# Designing a minibinder for the KH domain of heterogeneous nuclear rnp K-like protein 2

The target is the KH domain of heterogeneous nuclear rnp K-like protein 2 from Kluyveromyces lactis.

Target sequence: QVSQTLAIPKEFVGALLGVGGNRIANLRKFTKTKIVIGQDPTENGDRIFTVWGNDQKSVKLAQTML

Starting binder sequence: SNPAEINGEIAELEGKMAPYTAKALKLMAKYHKARAELAAASGSTKEQRKILRTIDKIWAKENKVMVKHNKPLARVIELEAQL

Structure prediction before any mutation:
Amino acid sequence: QVSQTLAIPKEFVGALLGVGGNRIANLRKFTKTKIVIGQDPTENGDRIFTVWGNDQKSVKLAQTML
Amino acid sequence: SNPAEINGEIAELEGKMAPYTAKALKLMAKYHKARAELAAASGSTKEQRKILRTIDKIWAKENKVMVKHNKPLARVIELEAQL
Repeated sequence: QVSQTLAIPKEFVGALLGVGGNRIANLRKFTKTKIVIGQDPTENGDRIFTVWGNDQKSVKLAQTML
Repeated sequence: SNPAEINGEIAELEGKMAPYTAKALKLMAKYHKARAELAAASGSTKEQRKILRTIDKIWAKENKVMVKHNKPLARVIELEAQL
């Protein structure tokens, strides 16, 4: 298992998720990754996304698209 | 079907998926450039809103590309389960 975390500015989180989570669901399928959004914002208001995948290629693809 | 036939179908479907992967990555390059422009526009609410609209359009296009990619992907996943 390979994982990475990303700090995403709060103003982009809604669009990254999409209406009803549509975009993030498509992205999980597209990249073959699990993506979880942390509940608590950072001090800057960023949200932490954590990505897991079977290999680095999958995780890096998801990282590029977040 | 036998494993060779299954792997052949997978390869054909993955060939159909590859252009959508490339299109999605090009759109994400545009998104990241627009994000940098948004940071540079921190003193102008009007410019920020213009850039955010551009970002929304990029994401809408990219989501359509992902949907097209994900149709053959569903079949690949089904076929992989048979191996």

Every structure and outcome described here comes from computed predictions rather than from measurements.

## Design 1: Met66→Ser

Q: Does the Met66→Ser variant retain less affinity than the starting binder, our initial template?

A: No, it is predicted to hold far more. Met66, on the binder's second helix, rests against target Asn26, Leu27 and Phe30, whereas serine only grazes target Asn26, Phe30 and Met65. Elsewhere, binder Tyr31 gains a hydrogen bond to the backbone of target Leu66 and binder Leu52 meets target Phe12, while binder Thr21, Leu25 and Leu73 lose contacts. The smaller side chain may let the helices settle more favorably. This design becomes the template, the best so far and the basis for further mutations.

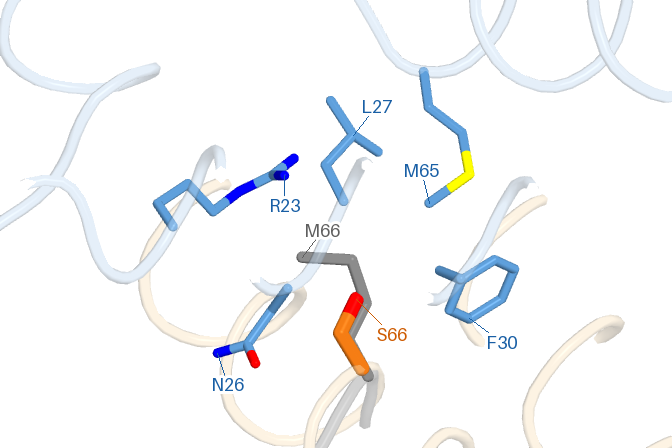
Met66→Ser, with the old side chain in gray, the new one in orange, and target Arg23, Asn26, Leu27, Phe30 and Met65 in blue. Throughout, dashed lines are the polar contacts of just the one model drawn; some don't hold up in repeat predictions, and the text doesn't count them.

## Design 2: His69→Lys

Q: Is His69→Lys something I'd regret ordering?

A: Probably; predicted binding gets much worse. His69, on the binder's second helix, lies against target Phe30, and with lysine there the binder cannot be placed reliably. A flexible, charged chain may be a poor substitute for a compact ring beside an aromatic residue.

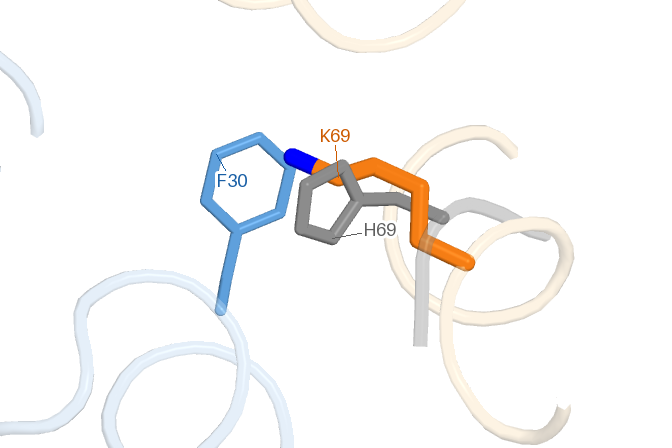
His69→Lys beside target Phe30, with the variant laid onto the template's pose.

## Design 3: Ser66→Glu

Q: What happens to binding in the Ser66→Glu variant?

A: It is predicted to drop sharply. Glutamate forms a salt bridge with target Arg23 and leans on target Phe30, but the contacts that binder Tyr31 and Leu52 gained with serine disappear. A longer side chain seems to disturb the wider fit by more than a salt bridge can repay.

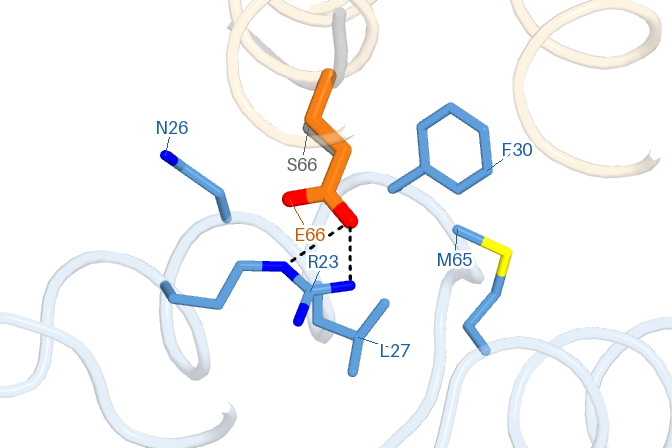
Ser66→Glu among target Arg23, Asn26, Leu27, Phe30 and Met65.

## Design 4: His69→Leu

Q: Assuming the His69→Leu variant were built, would it beat the template?

A: Probably not; it is expected to fall far short. The template's histidine meets target Phe30, while the variant has no dependable binding arrangement. Leucine is usually a reasonable neighbor for phenylalanine, so hydrophobicity alone appears insufficient here.

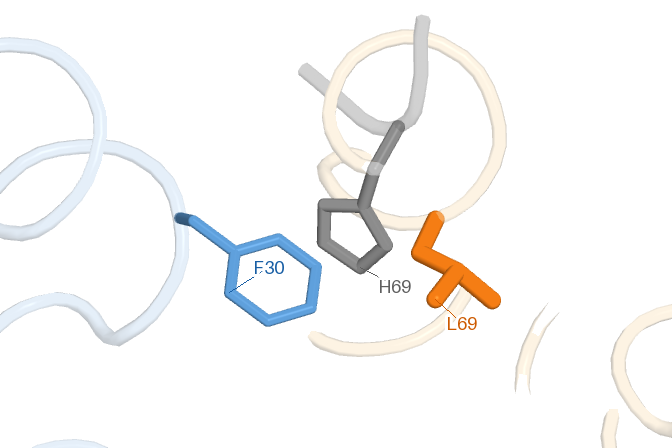
His69→Leu next to target Phe30.

## Design 5: Leu52→Phe and His69→Ser

Q: Would Leu52→Phe with His69→Ser tighten or loosen the grip on the target?

A: Loosen it greatly, according to the prediction. In the template, these second-helix residues touch separate aromatic sites, Leu52 at target Phe12 and His69 at target Phe30. The variant's placement is too uncertain to show new contacts. Losing histidine is a plausible cause, but the two effects cannot be separated.

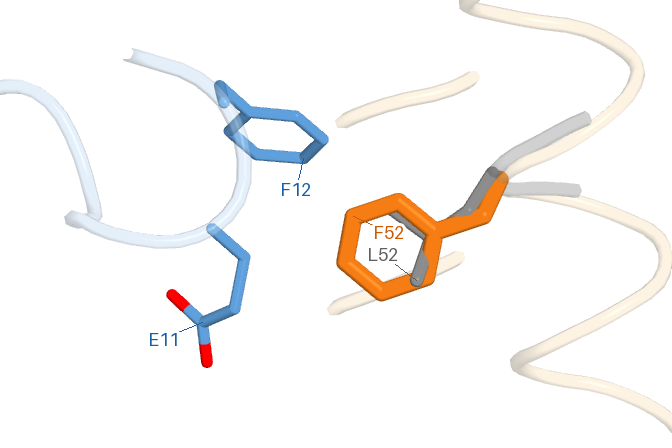
Leu52→Phe near target Glu11 and Phe12.

## Design 6: His69→Ala

Q: What's the call on His69→Ala: keep, cut, or indifferent?

A: Cut; computed binding worsens greatly. Alanine hardly reaches target Phe30. Binder Thr21 and Leu73 pick up contact with that ring, but binder Ala24 loses it, and binder Asn63 lets go of target Arg23 and Asn26. Removing the histidine ring seems to unsettle the surrounding interface too.

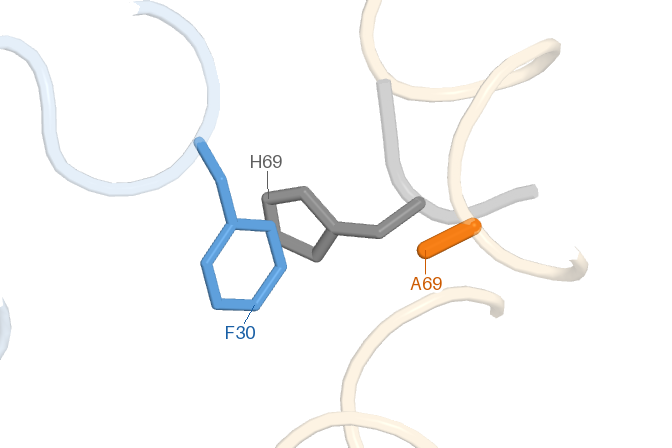
His69→Ala beside target Phe30.

## Design 7: Arg35→Leu and His69→Trp

Q: Does the variant with Arg35→Leu and His69→Trp retain less affinity than the template?

A: Yes, it is predicted to retain far less. Arg35, on the binder's first helix, contacts target Phe12 and hydrogen-bonds to the backbone of target Leu66, a bond leucine's side chain cannot make. Tryptophan may be too bulky for histidine's place by target Phe30. No trustworthy complex emerges, and either mutation could be responsible.

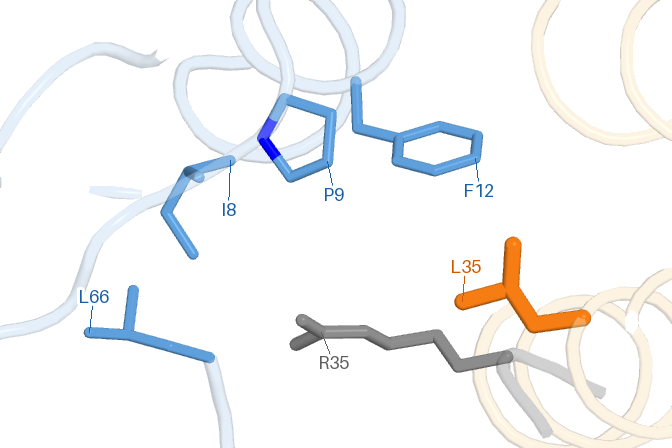
Arg35→Leu with target Ile8, Pro9, Phe12 and Leu66.

## Design 8: Tyr20→Arg

Q: Would I regret ordering Tyr20→Arg?

A: Probably; modelled binding gets much worse. Tyr20, on the binder's first helix, only brushes target Phe30, yet with arginine the binder finds no convincing position on the target. That faint contact does not explain so large a loss.

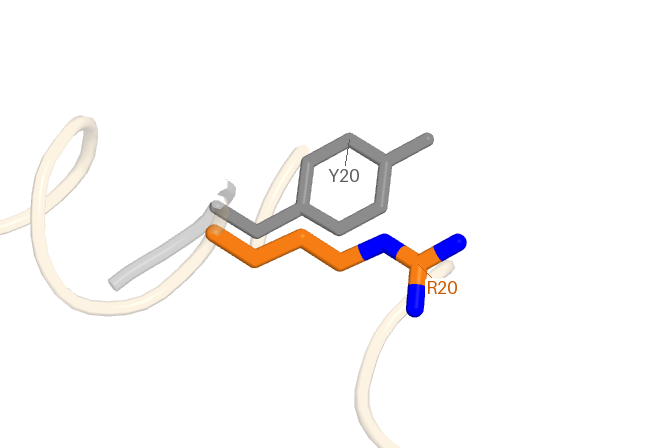
Tyr20→Arg, with no target residue close enough to be drawn.

## Design 9: Met28→Ala and Ala60→Gly

Q: What happens to binding with Met28→Ala and Ala60→Gly together?

A: It is predicted to go up. On the binder's first helix, Ala28 keeps methionine's contact with target Met65 and adds target Thr64. On the second, Gly60 skims target Arg23, where alanine had no steady contact. The salt bridge to that arginine passes from binder Glu62 to Asp56, and binder Ser66 settles against target Asn26. Smaller residues may permit a closer approach, though neither mutation can be credited alone. Both enter the template.

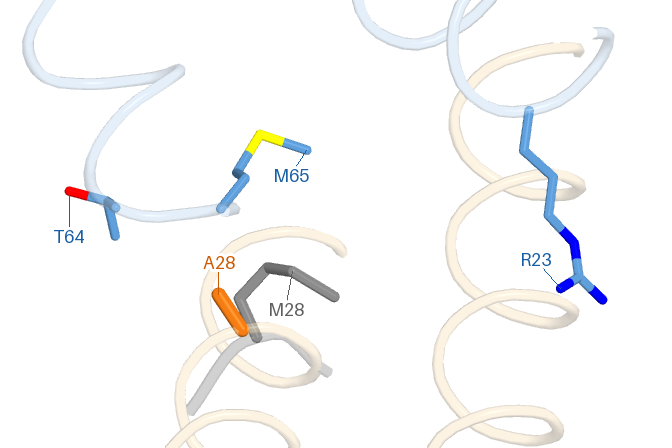
Met28→Ala with target Arg23, Thr64 and Met65.

## Design 10: Ser66→Met

Q: If the Ser66→Met variant were built, would it beat this new template?

A: Probably not; its predicted binding falls short. Methionine retains serine's contacts with target Asn26 and Phe30 and also reaches target Leu27 and Met65. However, the salt bridge to target Arg23 shifts back from binder Asp56 to Glu62. The extra bulk may gain local contact at the expense of the overall fit.

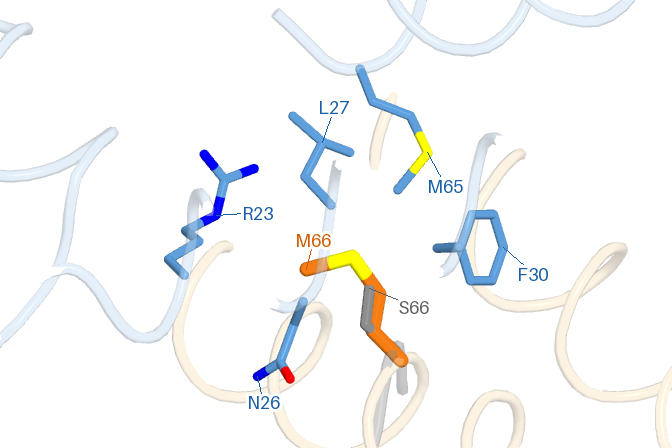
Ser66→Met among target Arg23, Asn26, Leu27, Phe30 and Met65.

## Design 11: Leu38→Tyr and His69→Val

Q: Would Leu38→Tyr plus His69→Val tighten or loosen the grip?

A: The predicted grip is much looser. On the binder's first helix, Tyr38 keeps leucine's contact with target Phe12 and adds target Glu11. Valine still meets target Phe30, but neighboring binder Asn70 loses its hydrogen bonds to the backbone of target Asn26 and Phe30, along with its contact with target Lys29. The location of these losses casts suspicion on valine, although this pair alone cannot settle the matter.

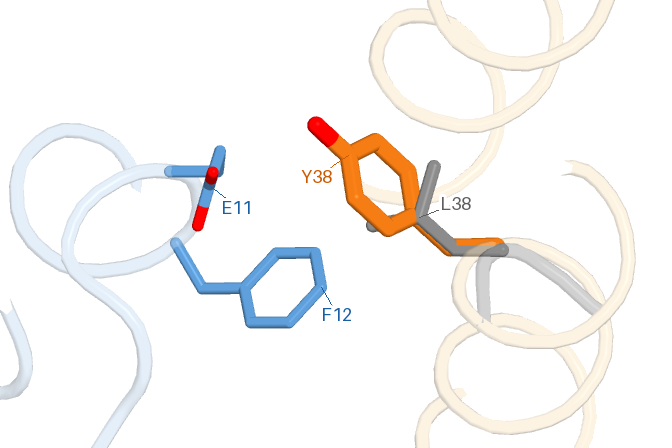
Leu38→Tyr beside target Glu11 and Phe12.

## Design 12: Leu25→Ile and Gly60→Ala

Q: What's the call on Leu25→Ile with Gly60→Ala: keep, cut, or indifferent?

A: Cut; predicted binding is far weaker. On the binder's first helix, Ile25 sits against target Leu61, which leucine only grazed. Ala60 lacks glycine's light touch on target Arg23, binder Asp56 and Asn63 lose hold of that arginine, and binder Ser66 slips from target Asn26. The restored methyl group may push the second helix away, but the branched isoleucine could also shift the fit.

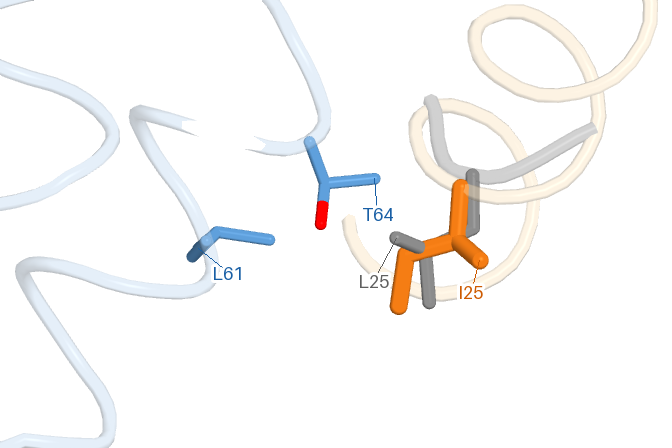
Leu25→Ile near target Leu61 and Thr64.

## Design 13: Trp59→Asp

Q: Does the Trp59→Asp variant retain less affinity than the template?

A: Yes, its expected affinity is far lower. Trp59, on the binder's second helix, covers target Ala15, Leu16 and Arg23. Aspartate could in principle pair with the arginine, but no credible docking results. A small, charged group probably cannot replace the broad ring over this largely nonpolar patch.

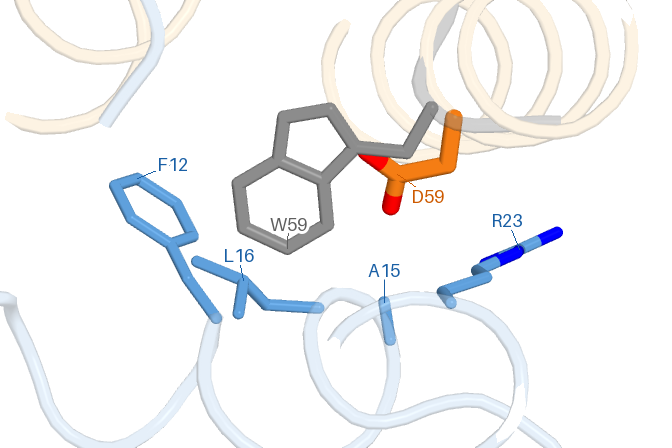
Trp59→Asp with target Phe12, Ala15, Leu16 and Arg23, the variant laid onto the template's pose.

## Design 14: Tyr31→His and Asn63→Gln

Q: Is Tyr31→His with Asn63→Gln an order I'd regret?

A: Probably; computed binding gets worse. On the binder's first helix, His31 loses tyrosine's hydrogen bond to the backbone of target Leu66 and only skims that region. On the second, Gln63 preserves asparagine's contact with target Arg23 and hydrogen bond to target Asn26, though binder Ser66 loses its contact with the latter. Histidine's shorter reach may be the cost, but glutamine could contribute.

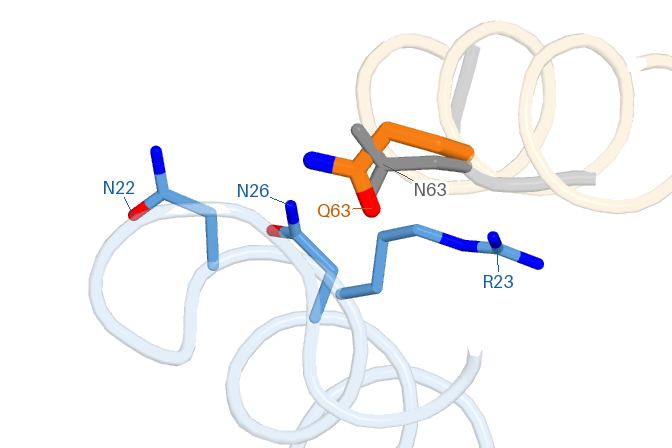
Asn63→Gln with target Asn22, Arg23 and Asn26.

## Design 15: His32→Phe

Q: What happens to binding in the His32→Phe variant?

A: It is expected to fall steeply. His32, on the binder's first helix, hydrogen-bonds to the backbone of target Thr64. Phenylalanine has no ring nitrogen to do so, and the variant's position on the target is unresolved. This site appears to need polarity that a plain aromatic ring lacks.

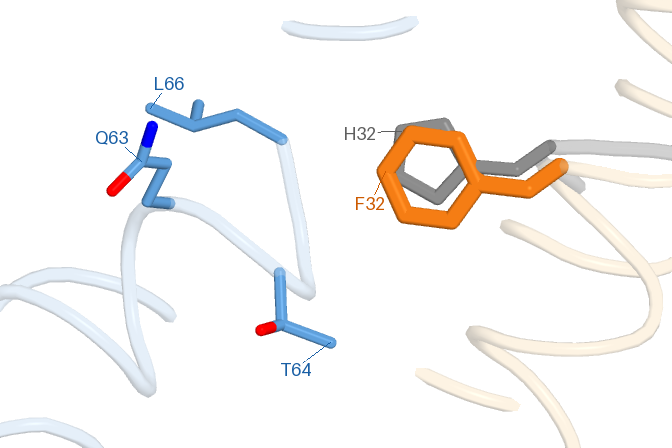
His32→Phe near target Gln63, Thr64 and Leu66.

## Design 16: Leu38→Tyr

Q: Assuming Leu38→Tyr were built on its own, would it beat the template?

A: Most likely, yes; predicted binding improves. Binder Tyr38 spans target Glu11 and Phe12, where leucine met only Phe12, although binder Ala28 loses contact with target Thor64. A ring with a polar tip plausibly suits this mixed aromatic and charged surface. The result also points to His69→Val as the cause of the loss in design 11. Tyr38 joins the template.

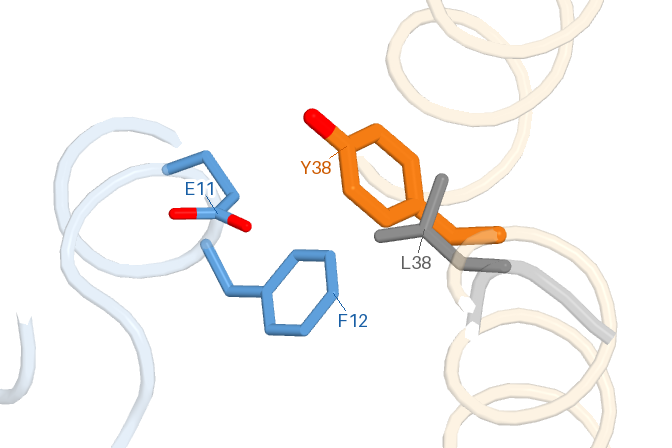
Leu38→Tyr with target Glu11 and Phe12.

## Design 17: Ser66→Met

Q: With Tyr38 in the binder, would Ser66→Met tighten or loosen the grip?

A: It is predicted to loosen it. Methionine again adds target Leu27 and Met65 to serine's contacts, and binder Asp56 again loses its salt bridge with target Arg23. Binder Trp59 also parts from target Leu27, and binder Leu52 from target Glu11. Gains at binder Thr21, Leu25 and Arg35 apparently do not compensate.

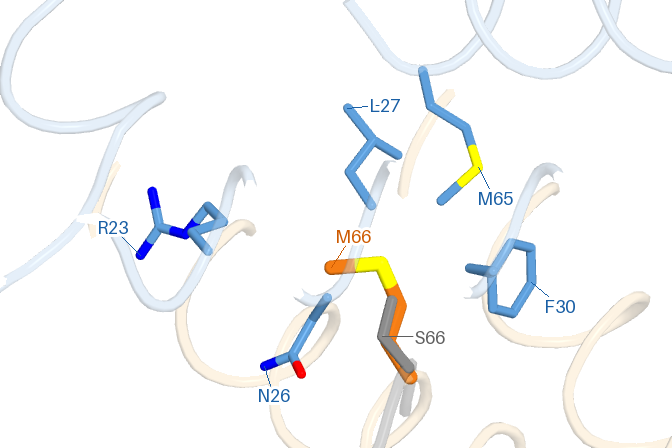
Ser66→Met beside target Arg23, Asn26, Leu27, Phe30 and Met65.

## Design 18: Ala24→Tyr and Asn70→Glu

Q: What's the call on Ala24→Tyr with Asn70→Glu: keep, cut, or indifferent?

A: Cut; modelled binding worsens greatly. On the binder's first helix, Tyr24 keeps alanine's contact with target Phe30 and adds target Met65. On the second, Glu70 makes no lasting contact, giving up asparagine's hydrogen bonds to the backbone of target Asn26 and Phe30. Glutamate's charged side chain cannot donate such bonds, which may explain the loss, though crowding by tyrosine is also possible.

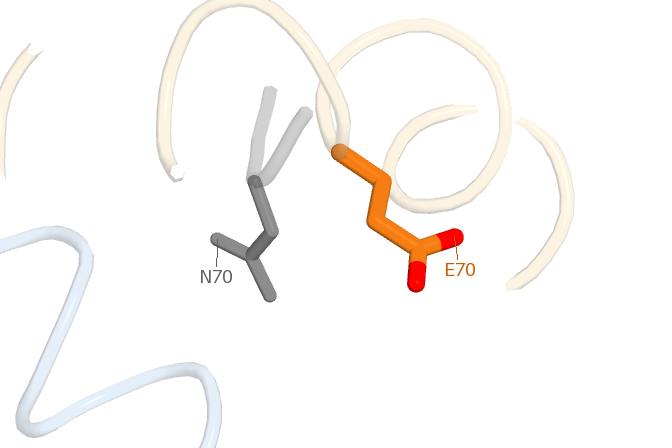
Asn70→Glu, with the old binder laid onto the new pose and no target residue close enough to be drawn.

## The best design

Design 16 ranks highest, with far better predicted binding than the start and a confidently modelled interface. It carries Met28→Ala, Leu38→Tyr, Ala60→Gly and Met66→Ser.

Final binder sequence: SNPAEINGEIAELEGKMAPYTAKALKLAAKYHKARAEYAAASGSTKEQRKILRTIDKIWGKENKVSVKHNKPLARVIELEAQL

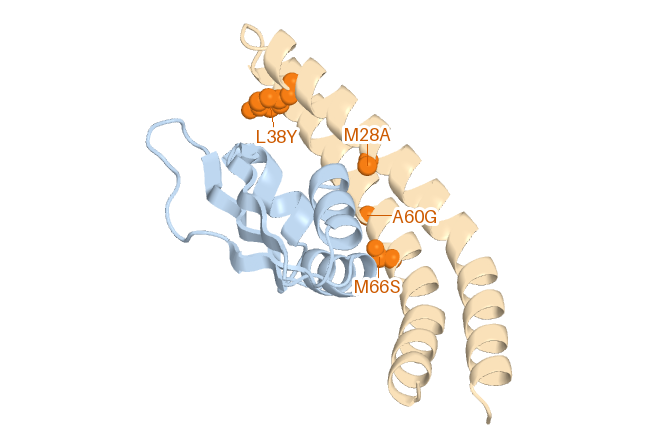
The whole final complex, with the target in pale blue, the binder in pale orange and the side chains that differ from the start as orange spheres.

## What this target wants from a binder

The predictions favor covering the target's nonpolar patches with well-fitted side chains. Binder Tyr38, Leu52, Ile55 and Arg35 surround target Phe12, with tyrosine preferred over leucine at 38. The large ring of binder Trp59 covers target Ala15, Leu16, Leu27 and Met65, and aspartate is a poor replacement. Beside target Phe30, the predictions favor histidine at binder position 69, where every design carrying a substitute fares far worse.

They also favor side chains that donate hydrogen bonds to the target's backbone: binder Tyr31 and Arg35 to target Leu66, binder His32 to target Thr64, and binder Asn70 to target Asn26 and Phe30. Of these, only His32 is tested by a single mutation. Binder Asp56 adds a salt bridge to target Arg23, and binder Asn63 a hydrogen bond to target Asn26.

Finally, the predictions favor small residues where the binder's helices approach the target: serine at 66, and alanine at 28 together with glycine at 60. They argue against long side chains such as methionine or glutamate at 66, whose added local contacts come with weaker predicted binding overall.